# Mutating a nanobody against a Xanthomonadales EthD domain

The site on this EthD domain-containing protein from Xanthomonadales poses a mixed chemical problem. Aromatic and aliphatic side chains lie among acidic ones, so a binder must cover nonpolar surface while accommodating nearby negative charge. Both the complexes and the effects on binding described here are computed, not measured.

Target sequence: MIRLNILYPNTPGTRFDIDYYLATHMPMAKRLFGDVLKEVTLEYGMAGVEPGSPPAYIMSCHMRFESIEAFMDAWSQIGEQLGGDIPNYTDAAPLIQFSRIVPFD

Starting nanobody: QVQLVESGGGLVQAGGSLRLSCAASGSIIYVYRMGWYRQAPGKQRELVATIILGYFKNYADSVKGRFTISRDNAKNTVYLQMNSLKPEDTAVYYCRHVAVENDEIYDYWGQGTQVTVSS

Co-folded model of the target and the binder:
């Protein structure tokens, strides 16, 4: 029960092709990971909290896996195809981390 | 115990190029982050470049457009191509790998290689 968090900063001059990301890249990711990918949440940046400010992130991707090793095993087989597609939608340098899911009620 | 070994450092004139390599002395499974750091005399160690999951690259502003990080298909060797070198690039360059094993995060550092850029 972990999440891979991929956060694409809204840095001036950064290209992010959202139509390609949603229509091609992420559907390919879902297909290639298959059942290893338990859940996907995508968040499109709306606004910053300061009046008139842009969002800190253009796009945030959150993918759930059983473990970091389960993700890394899958990535070792599909990473060339999925990773090689990145230039087709962005030149951004995302912030990436693994997170534990903390239960709460 | 696995150690990282840097190579390719040396003395070069301003405007020149060097290519740094970093290899592991043994097997490290599930390396998800590789990077290069540098430390000039009297300064703190700073990030130069990282590559995450073999594809997500990031560079310090001071080297963007001049330096390129890459890795080979074997996944545990990382390179730093340094072009258009400047005297301010003079530093000891360190290789770093971050890996996961049994749900634990392991941080591996090399001993460093000297890069000296003369005017």
């Amino acid at each position: 029960m972990i999440r891979l968090n991929i956060l694409y900063p809204n840095t001036p001059g950064t290209r992010f092709d959202i139509d390609y990301y949603l229509a091609t890249h992420m559907p390919m990711a879902k297909r290639l990971f298959g059942d290893v990918l338990k859940e996907v949440t995508l968040e499109y940046g709306m606004a910053g909290v300061e009046p008139g400010s842009p969002p800190a992130y253009i796009m945030s991707c959150h993918m759930r896996f059983e473990s970091i090793e389960a993700f890394m095993d899958a990535w070792s087989q599909i990473g060339e195809q999925l990773g090689g597609d990145i230039p087709n939608y962005t030149d951004a340098a995302p912030l990436i981390q693994f997170s534990r899911i903390v239960p709460f009620d | 115990q696995v150690q990282l070994v840097e190579s390719g450092g040396g003395l070069v004139q301003a405007g020149g190029s060097l290519r740094l390599s970093c290899a592991a002395s043994g097997s490290i499974i599930y390396v998800y982050r590789m990077g290069w750091y540098r430390q000039a005399p009297g300064k703190q160690r700073e990030l130069v470049a990282t590559i995450i999951l073999g594809y997500f690259k990031n560079y310090a502003d001071s080297v963007k457009g001049r330096f390129t990080i890459s890795r080979d298909n074997a996944k545990n060797t990382v390179y730093l191509q340094m072009n258009s070198l400047k005297p301010e690039d003079t530093a000891v360059y360190y290789c770093r790998h971050v890996a996961v094993e049994n749900d634990e995060i392991y941080d591996y550092w090399g001993q460093g290689t000297q890069v000296t850029v003369s005017s």

Residues are numbered sequentially along each chain, not by an antibody scheme. All mutations are in the nanobody, and each round is compared with the parent sequence, the best design up to that point.

## Round 1: Y55W/D103H

Y55W/D103H leaves predicted affinity about the same. In CDR2, Y55 lies against target W75, G79, E80 and G83, hydrogen-bonding to the E80 backbone. Tryptophan trades W75 for G84 and bonds to the G79 backbone instead. In CDR3, H103 removes a negative charge near target E69 and adds hydrogen bonding to it, without net benefit.

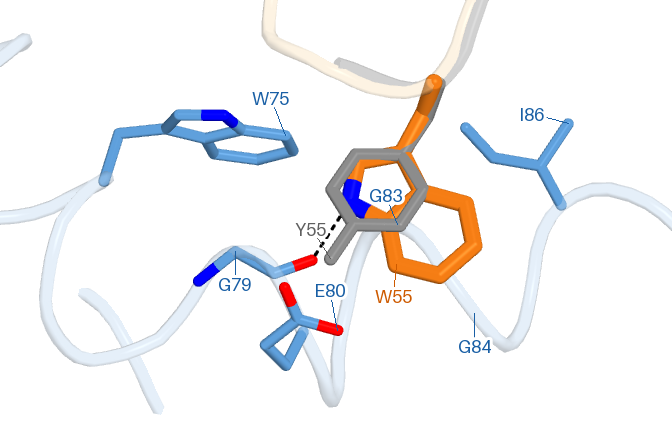
Y55W near target W75, G79, E80 and G83, with the old side chain gray, the new one orange and target residues blue. Throughout, dashed lines are the polar contacts of just the one model drawn; a bond that most other predictions lack is treated as absent in the text.

## Round 2: K57L

K57L is predicted to be tolerated. Lysine and leucine alike only graze target A93, so this CDR2 position probably contributes little. Elsewhere, V100 gains contact with target E69, while D103 loses its backbone hydrogen bond to that residue.

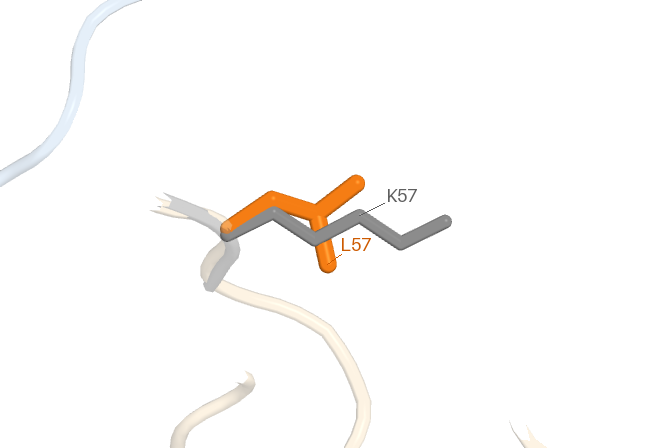
K57L, with no target residue near enough to be drawn.

## Round 3: N102D

The predicted effect of N102D is neutral. This CDR3 residue hydrogen-bonds to target E69 through its backbone, which aspartate still does. Placing another negative charge near E69 carries no evident cost.

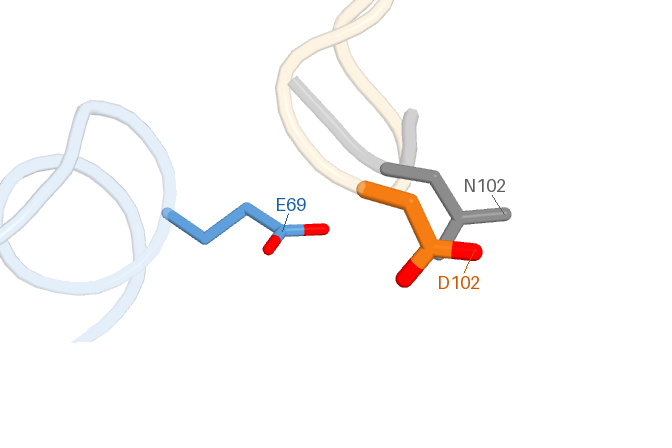
N102D beside target E69.

## Round 4: L53R

L53R is predicted to be severely damaging. In CDR2, L53 nestles against target F71, M72 and W75, with a backbone hydrogen bond to W75. The variant cannot be placed reliably, plausibly because a long, charged side chain fits this nonpolar patch poorly.

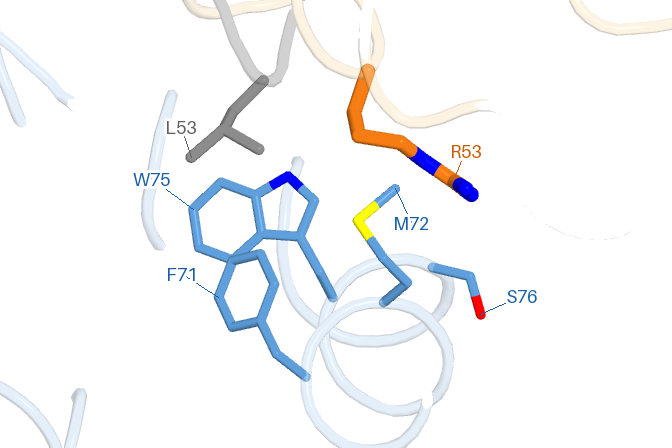
L53R with target F71, M72, W75 and S76.

## Round 5: V31I/I52T

V31I/I52T comes out level in the prediction. CDR1 position 31 still only brushes target M72, and CDR2 position 52 keeps its contact with target I96. Y32 leaves target M72 and gains a hydrogen bond to the I96 backbone. D103 exchanges its backbone bond to target E69 for contacts with S67 and I68.

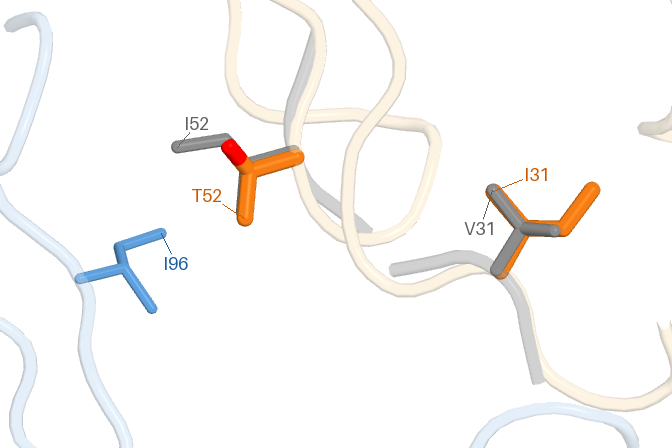
V31I/I52T, with target I96.

## Round 6: Y30V/Y32D/F56N/K57R

Y30V/Y32D/F56N/K57R falls far behind in the prediction and yields no dependable complex. In the parent sequence, Y30 covers target E69, M72 and D73, Y32 meets M72 and F98, and F56 rests on I86, P94 and I96. Losing these rings probably strips away much nonpolar contact, though no single mutation can be blamed.

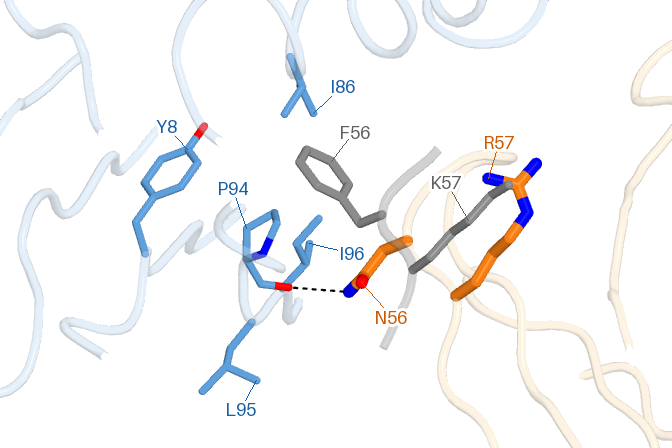
F56N and K57R near target Y8, I86, P94 and I96.

## Round 7: Y30R/D103N

Y30R/D103N is predicted to be tolerated. Arginine in CDR1 keeps the tyrosine's contacts with target E69 and M72 and replaces its hydrogen bond to D73 with a salt bridge. N103 retains the backbone bond to target E69 without the like charge. Better charge pairing brings no apparent gain, perhaps because water screens these groups.

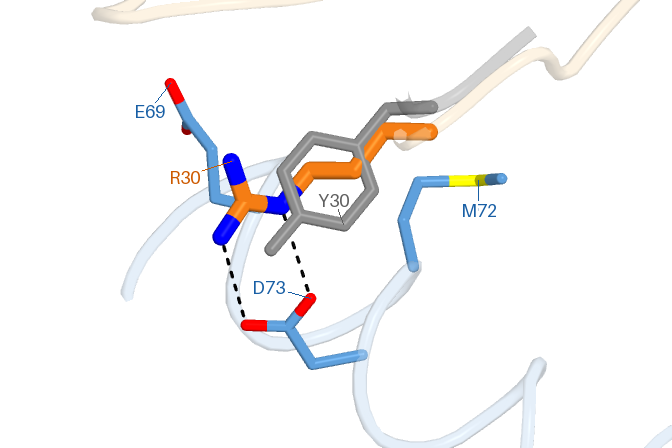
Y30R with target E69, M72 and D73.

## Round 8: Y55G

Predicted affinity is much lower with Y55G. Glycine loses the tyrosine's hold on the target helix from W75 to G83, and I52 separates from target I96. Target G79 and G83 have no side chains, so the binder presumably has to supply the bulk here.

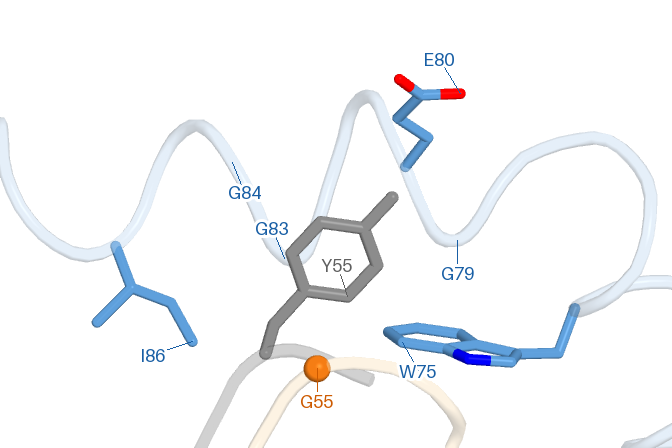
Y55G near target W75, G79, E80 and G83.

## Round 9: Y55M

Y55M makes little difference to the prediction. Methionine retains target W75 and G83 but gives up G79 and E80, including the hydrogen bond. F56 gains target W75 and V100 gains E69, while I52 loses I96. Position 55 appears to need a sizeable nonpolar side chain, though not necessarily a ring or hydroxyl.

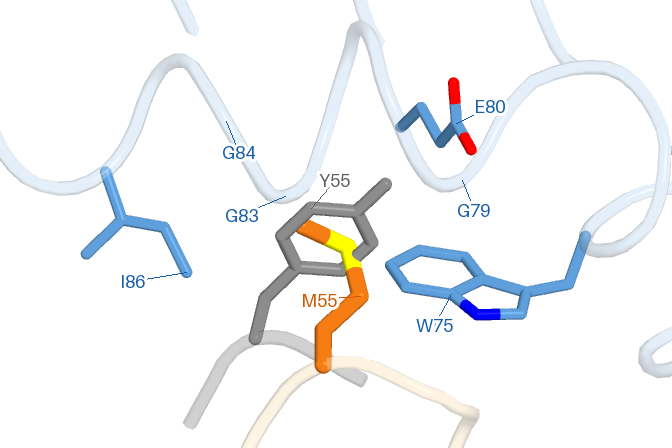
Y55M near target W75, G79, E80 and G83.

## Round 10: N58A

N58A has a neutral predicted effect. Shortening this CDR2 side chain leaves only a glancing contact with target A93, suggesting that the original one matters little. D103 gains target S67 and loses its backbone bond to E69.

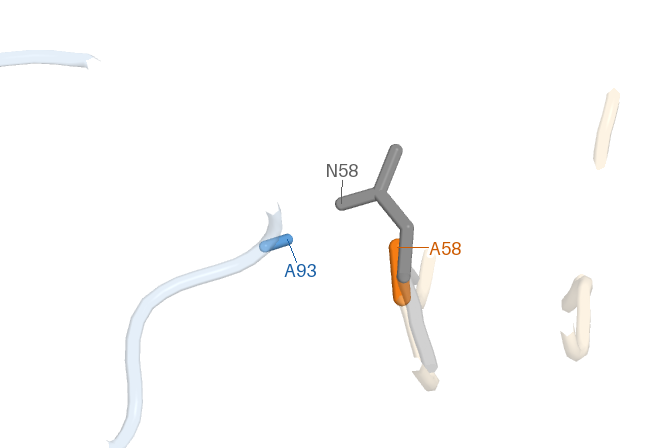
N58A beside target A93.

## Round 11: L53Y/D103L

The predicted effect of L53Y/D103L is strongly negative, and the binding position becomes uncertain. Tyrosine may be too large for the space leucine fills against target F71, M72 and W75. Position 103 accepted histidine and asparagine, which casts suspicion on L53Y, but leucine beside target E69 could also contribute.

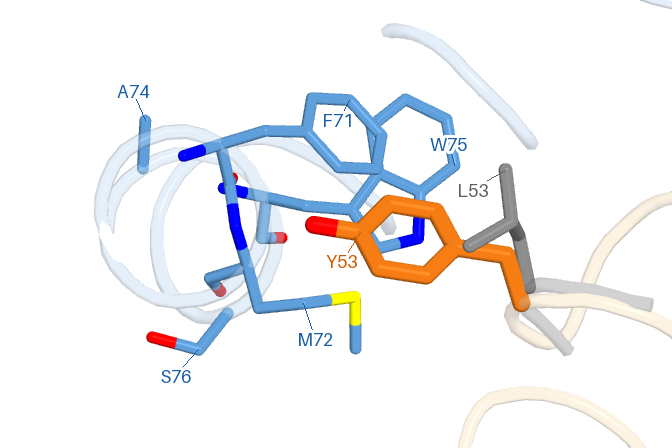
L53Y laid onto the parent sequence's pose, near target F71, M72 and W75.

## Round 12: V100T

Predicted affinity holds steady with V100T. Threonine has nearly the shape of valine and preserves this CDR3 contact with target I68, so a hydroxyl seems acceptable here.

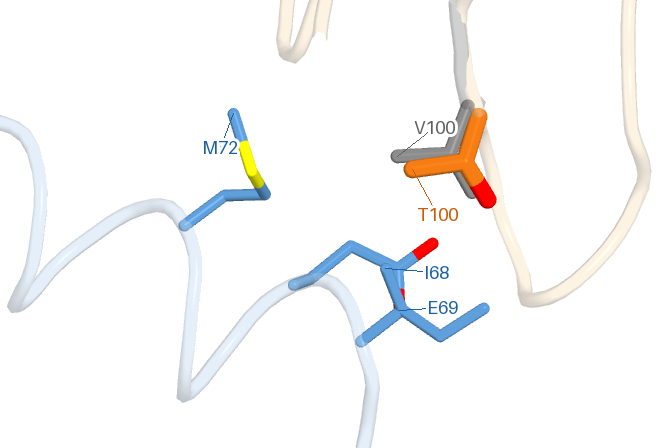
V100T with target I68, E69 and M72.

## Round 13: L53Y/Y55F

L53Y/Y55F is predicted to be highly damaging, with no reliable binding mode. Y55F removes the hydroxyl near target E80, but methionine also lacks one and was tolerated. The likelier cause is again tyrosine crowding target F71, M72 and W75 from position 53.

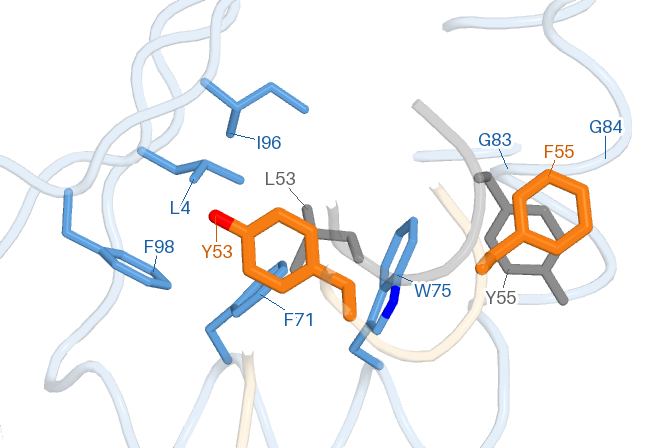
L53Y/Y55F among target F71, W75, G83, I96 and F98.

## Round 14: I52T/A99L

I52T/A99L comes out ahead in the prediction and becomes the parent sequence. T52 still touches target I96, while neither alanine nor leucine at CDR3 position 99 makes lasting target contact. Y32 moves from target M72 to I96, bonding to its backbone, and V100 picks up M72. Since I52T brought no gain alongside V31I, L99 may help by shaping CDR3, but it is not tested alone.

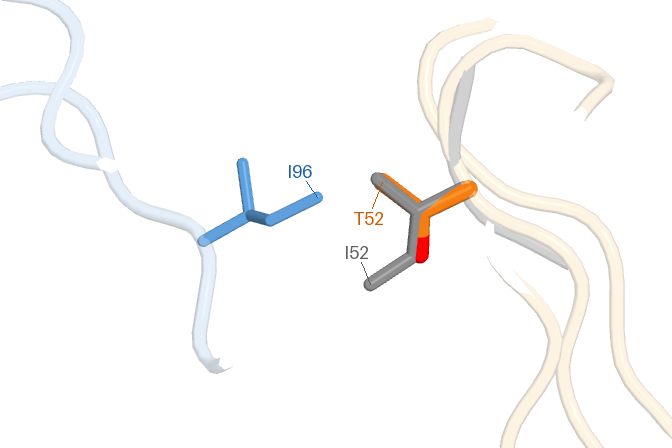
I52T beside target I96.

## Round 15: L53W/N102Y

L53W/N102Y comes out far behind in the prediction, and its placement is unresolved. Tryptophan probably overfills the leucine's site against target F71, M72 and W75. The accompanying tyrosine, at a position whose backbone bonds to target E69, may share responsibility.

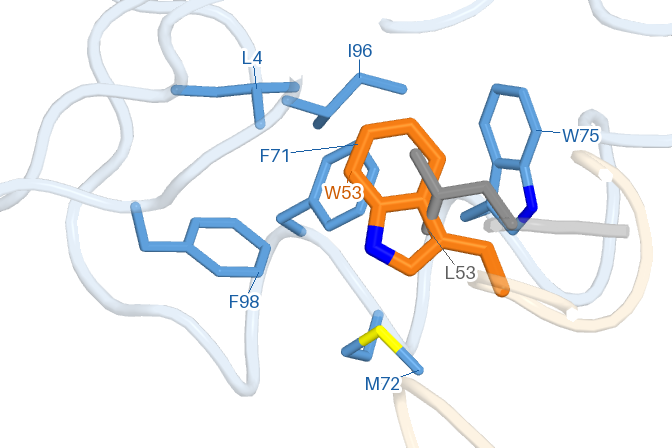
L53W among target F71, M72, W75, I96 and F98.

## Round 16: L53V

Even L53V makes predicted affinity much lower, leaving no trustworthy complex. Valine is nonpolar but shorter, and it branches closer to the backbone, so it may fail to reach across target F71, M72 and W75. Shape seems to matter here as well as hydrophobicity.

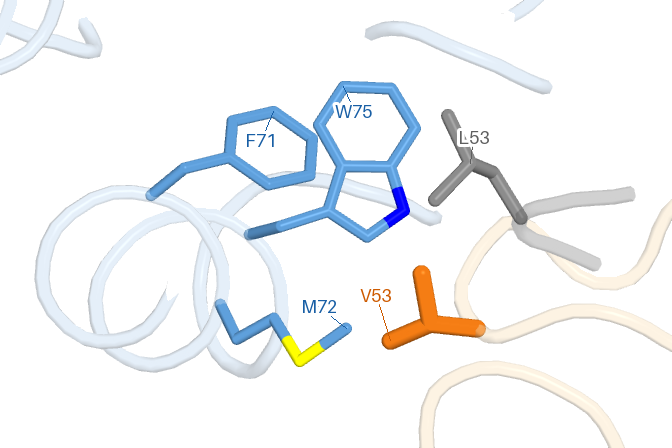
L53V with target F71, M72 and W75.

## Round 17: R33E/L53F/Y55G/D107S

The predicted effect of R33E/L53F/Y55G/D107S is heavily negative, and the model finds no clear way to seat the variant. R33 in CDR1 only skims target I96, and D107 in CDR3 makes no persistent contact. The other mutations alter the residues flanking target W75. Y55G was very damaging alone, so L53F cannot be judged separately.

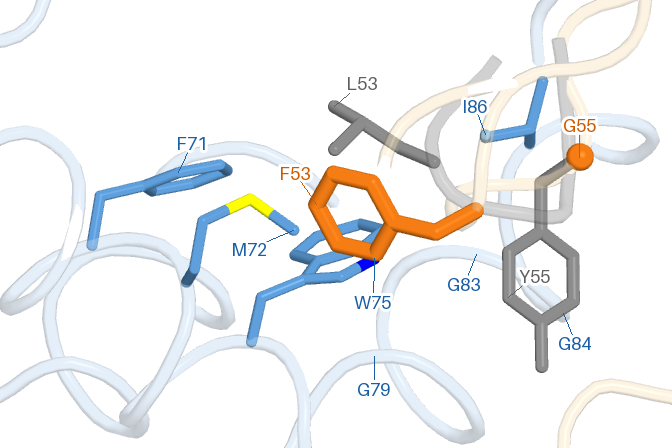
L53F and Y55G laid onto the parent sequence's pose, near target F71, M72, W75 and G83.

## Round 18: I105L

I105L is predicted to be advantageous and joins the parent sequence. Isoleucine at this CDR3 position hardly reaches target F98, whereas leucine sits against it. Moving the branch point outward probably lets the same nonpolar bulk meet the aromatic ring more fully.

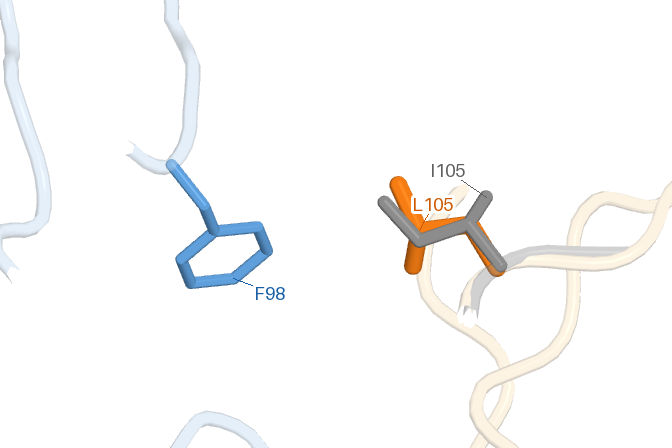
I105L beside target F98.

## Round 19: I29K/Y32F/R33K/T52I

Predicted affinity is higher with I29K/Y32F/R33K/T52I, and all these mutations are kept. CDR1 positions 29 and 33 make no stable target contact before or after, and the restored I52 still meets target I96. F32 gives up target I96 and the hydrogen bond, keeps F98 and regains M72, while Y55 extends to target G84. Phenylalanine may suit these nonpolar neighbors better, but the gain belongs to the combination.

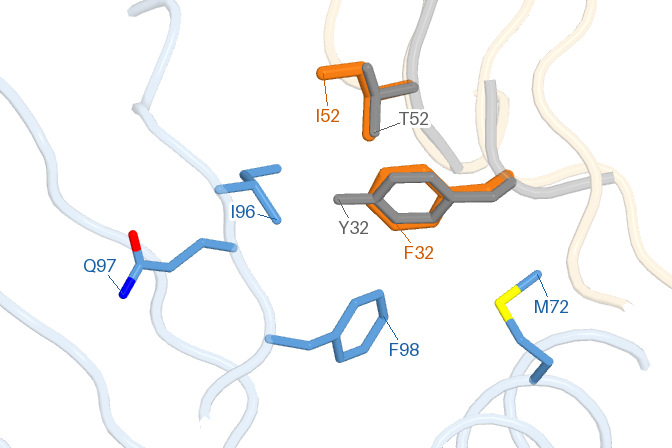
Y32F and T52I with target M72, I96, Q97 and F98.

## The resulting design

The best design carries I29K/Y32F/R33K/A99L/I105L relative to the start. It comes out far ahead of the starting nanobody in the prediction, and its interface is modelled with confidence.

Final sequence: QVQLVESGGGLVQAGGSLRLSCAASGSIKYVFKMGWYRQAPGKQRELVATIILGYFKNYADSVKGRFTISRDNAKNTVYLQMNSLKPEDTAVYYCRHVLVENDELYDYWGQGTQVTVSS

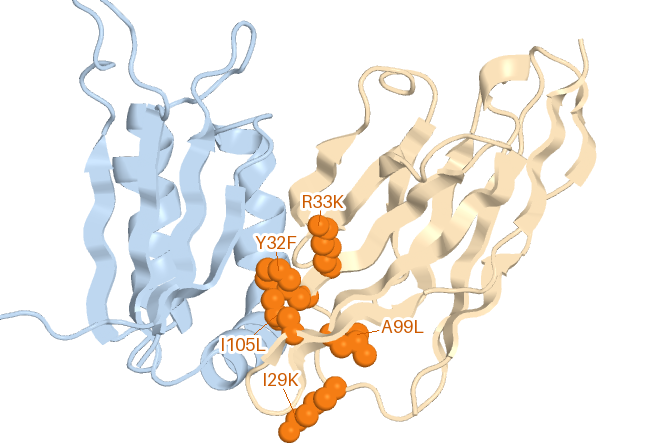
The final complex, with the target pale blue, the nanobody pale orange and side chains that differ from the start as orange spheres.

## What this target wants

The predictions favor closely fitted nonpolar contact. Binder position 53 calls for leucine against target F71, M72 and W75, as every variant replacing it falls far behind. Position 55 needs bulk along the target helix near G83: tyrosine, tryptophan or methionine, but not glycine. Leucine is preferred at 105, against target F98.

The best design also places F32 against target M72 and F98, F56 against I86, P94 and I96, and L99 in CDR3, although their individual contributions are not isolated. Isoleucine or threonine serves at 52 and valine or threonine at 100, while tyrosine or arginine at 30 can pair with target D73.

Positions 57, 58, 102 and 103 accept some variation, and adjusting charge near target E69 and D73 gives no predicted gain. The changes to avoid are replacing L53, removing the side chain at 55, and stripping the rings from 30, 32 and 56 together.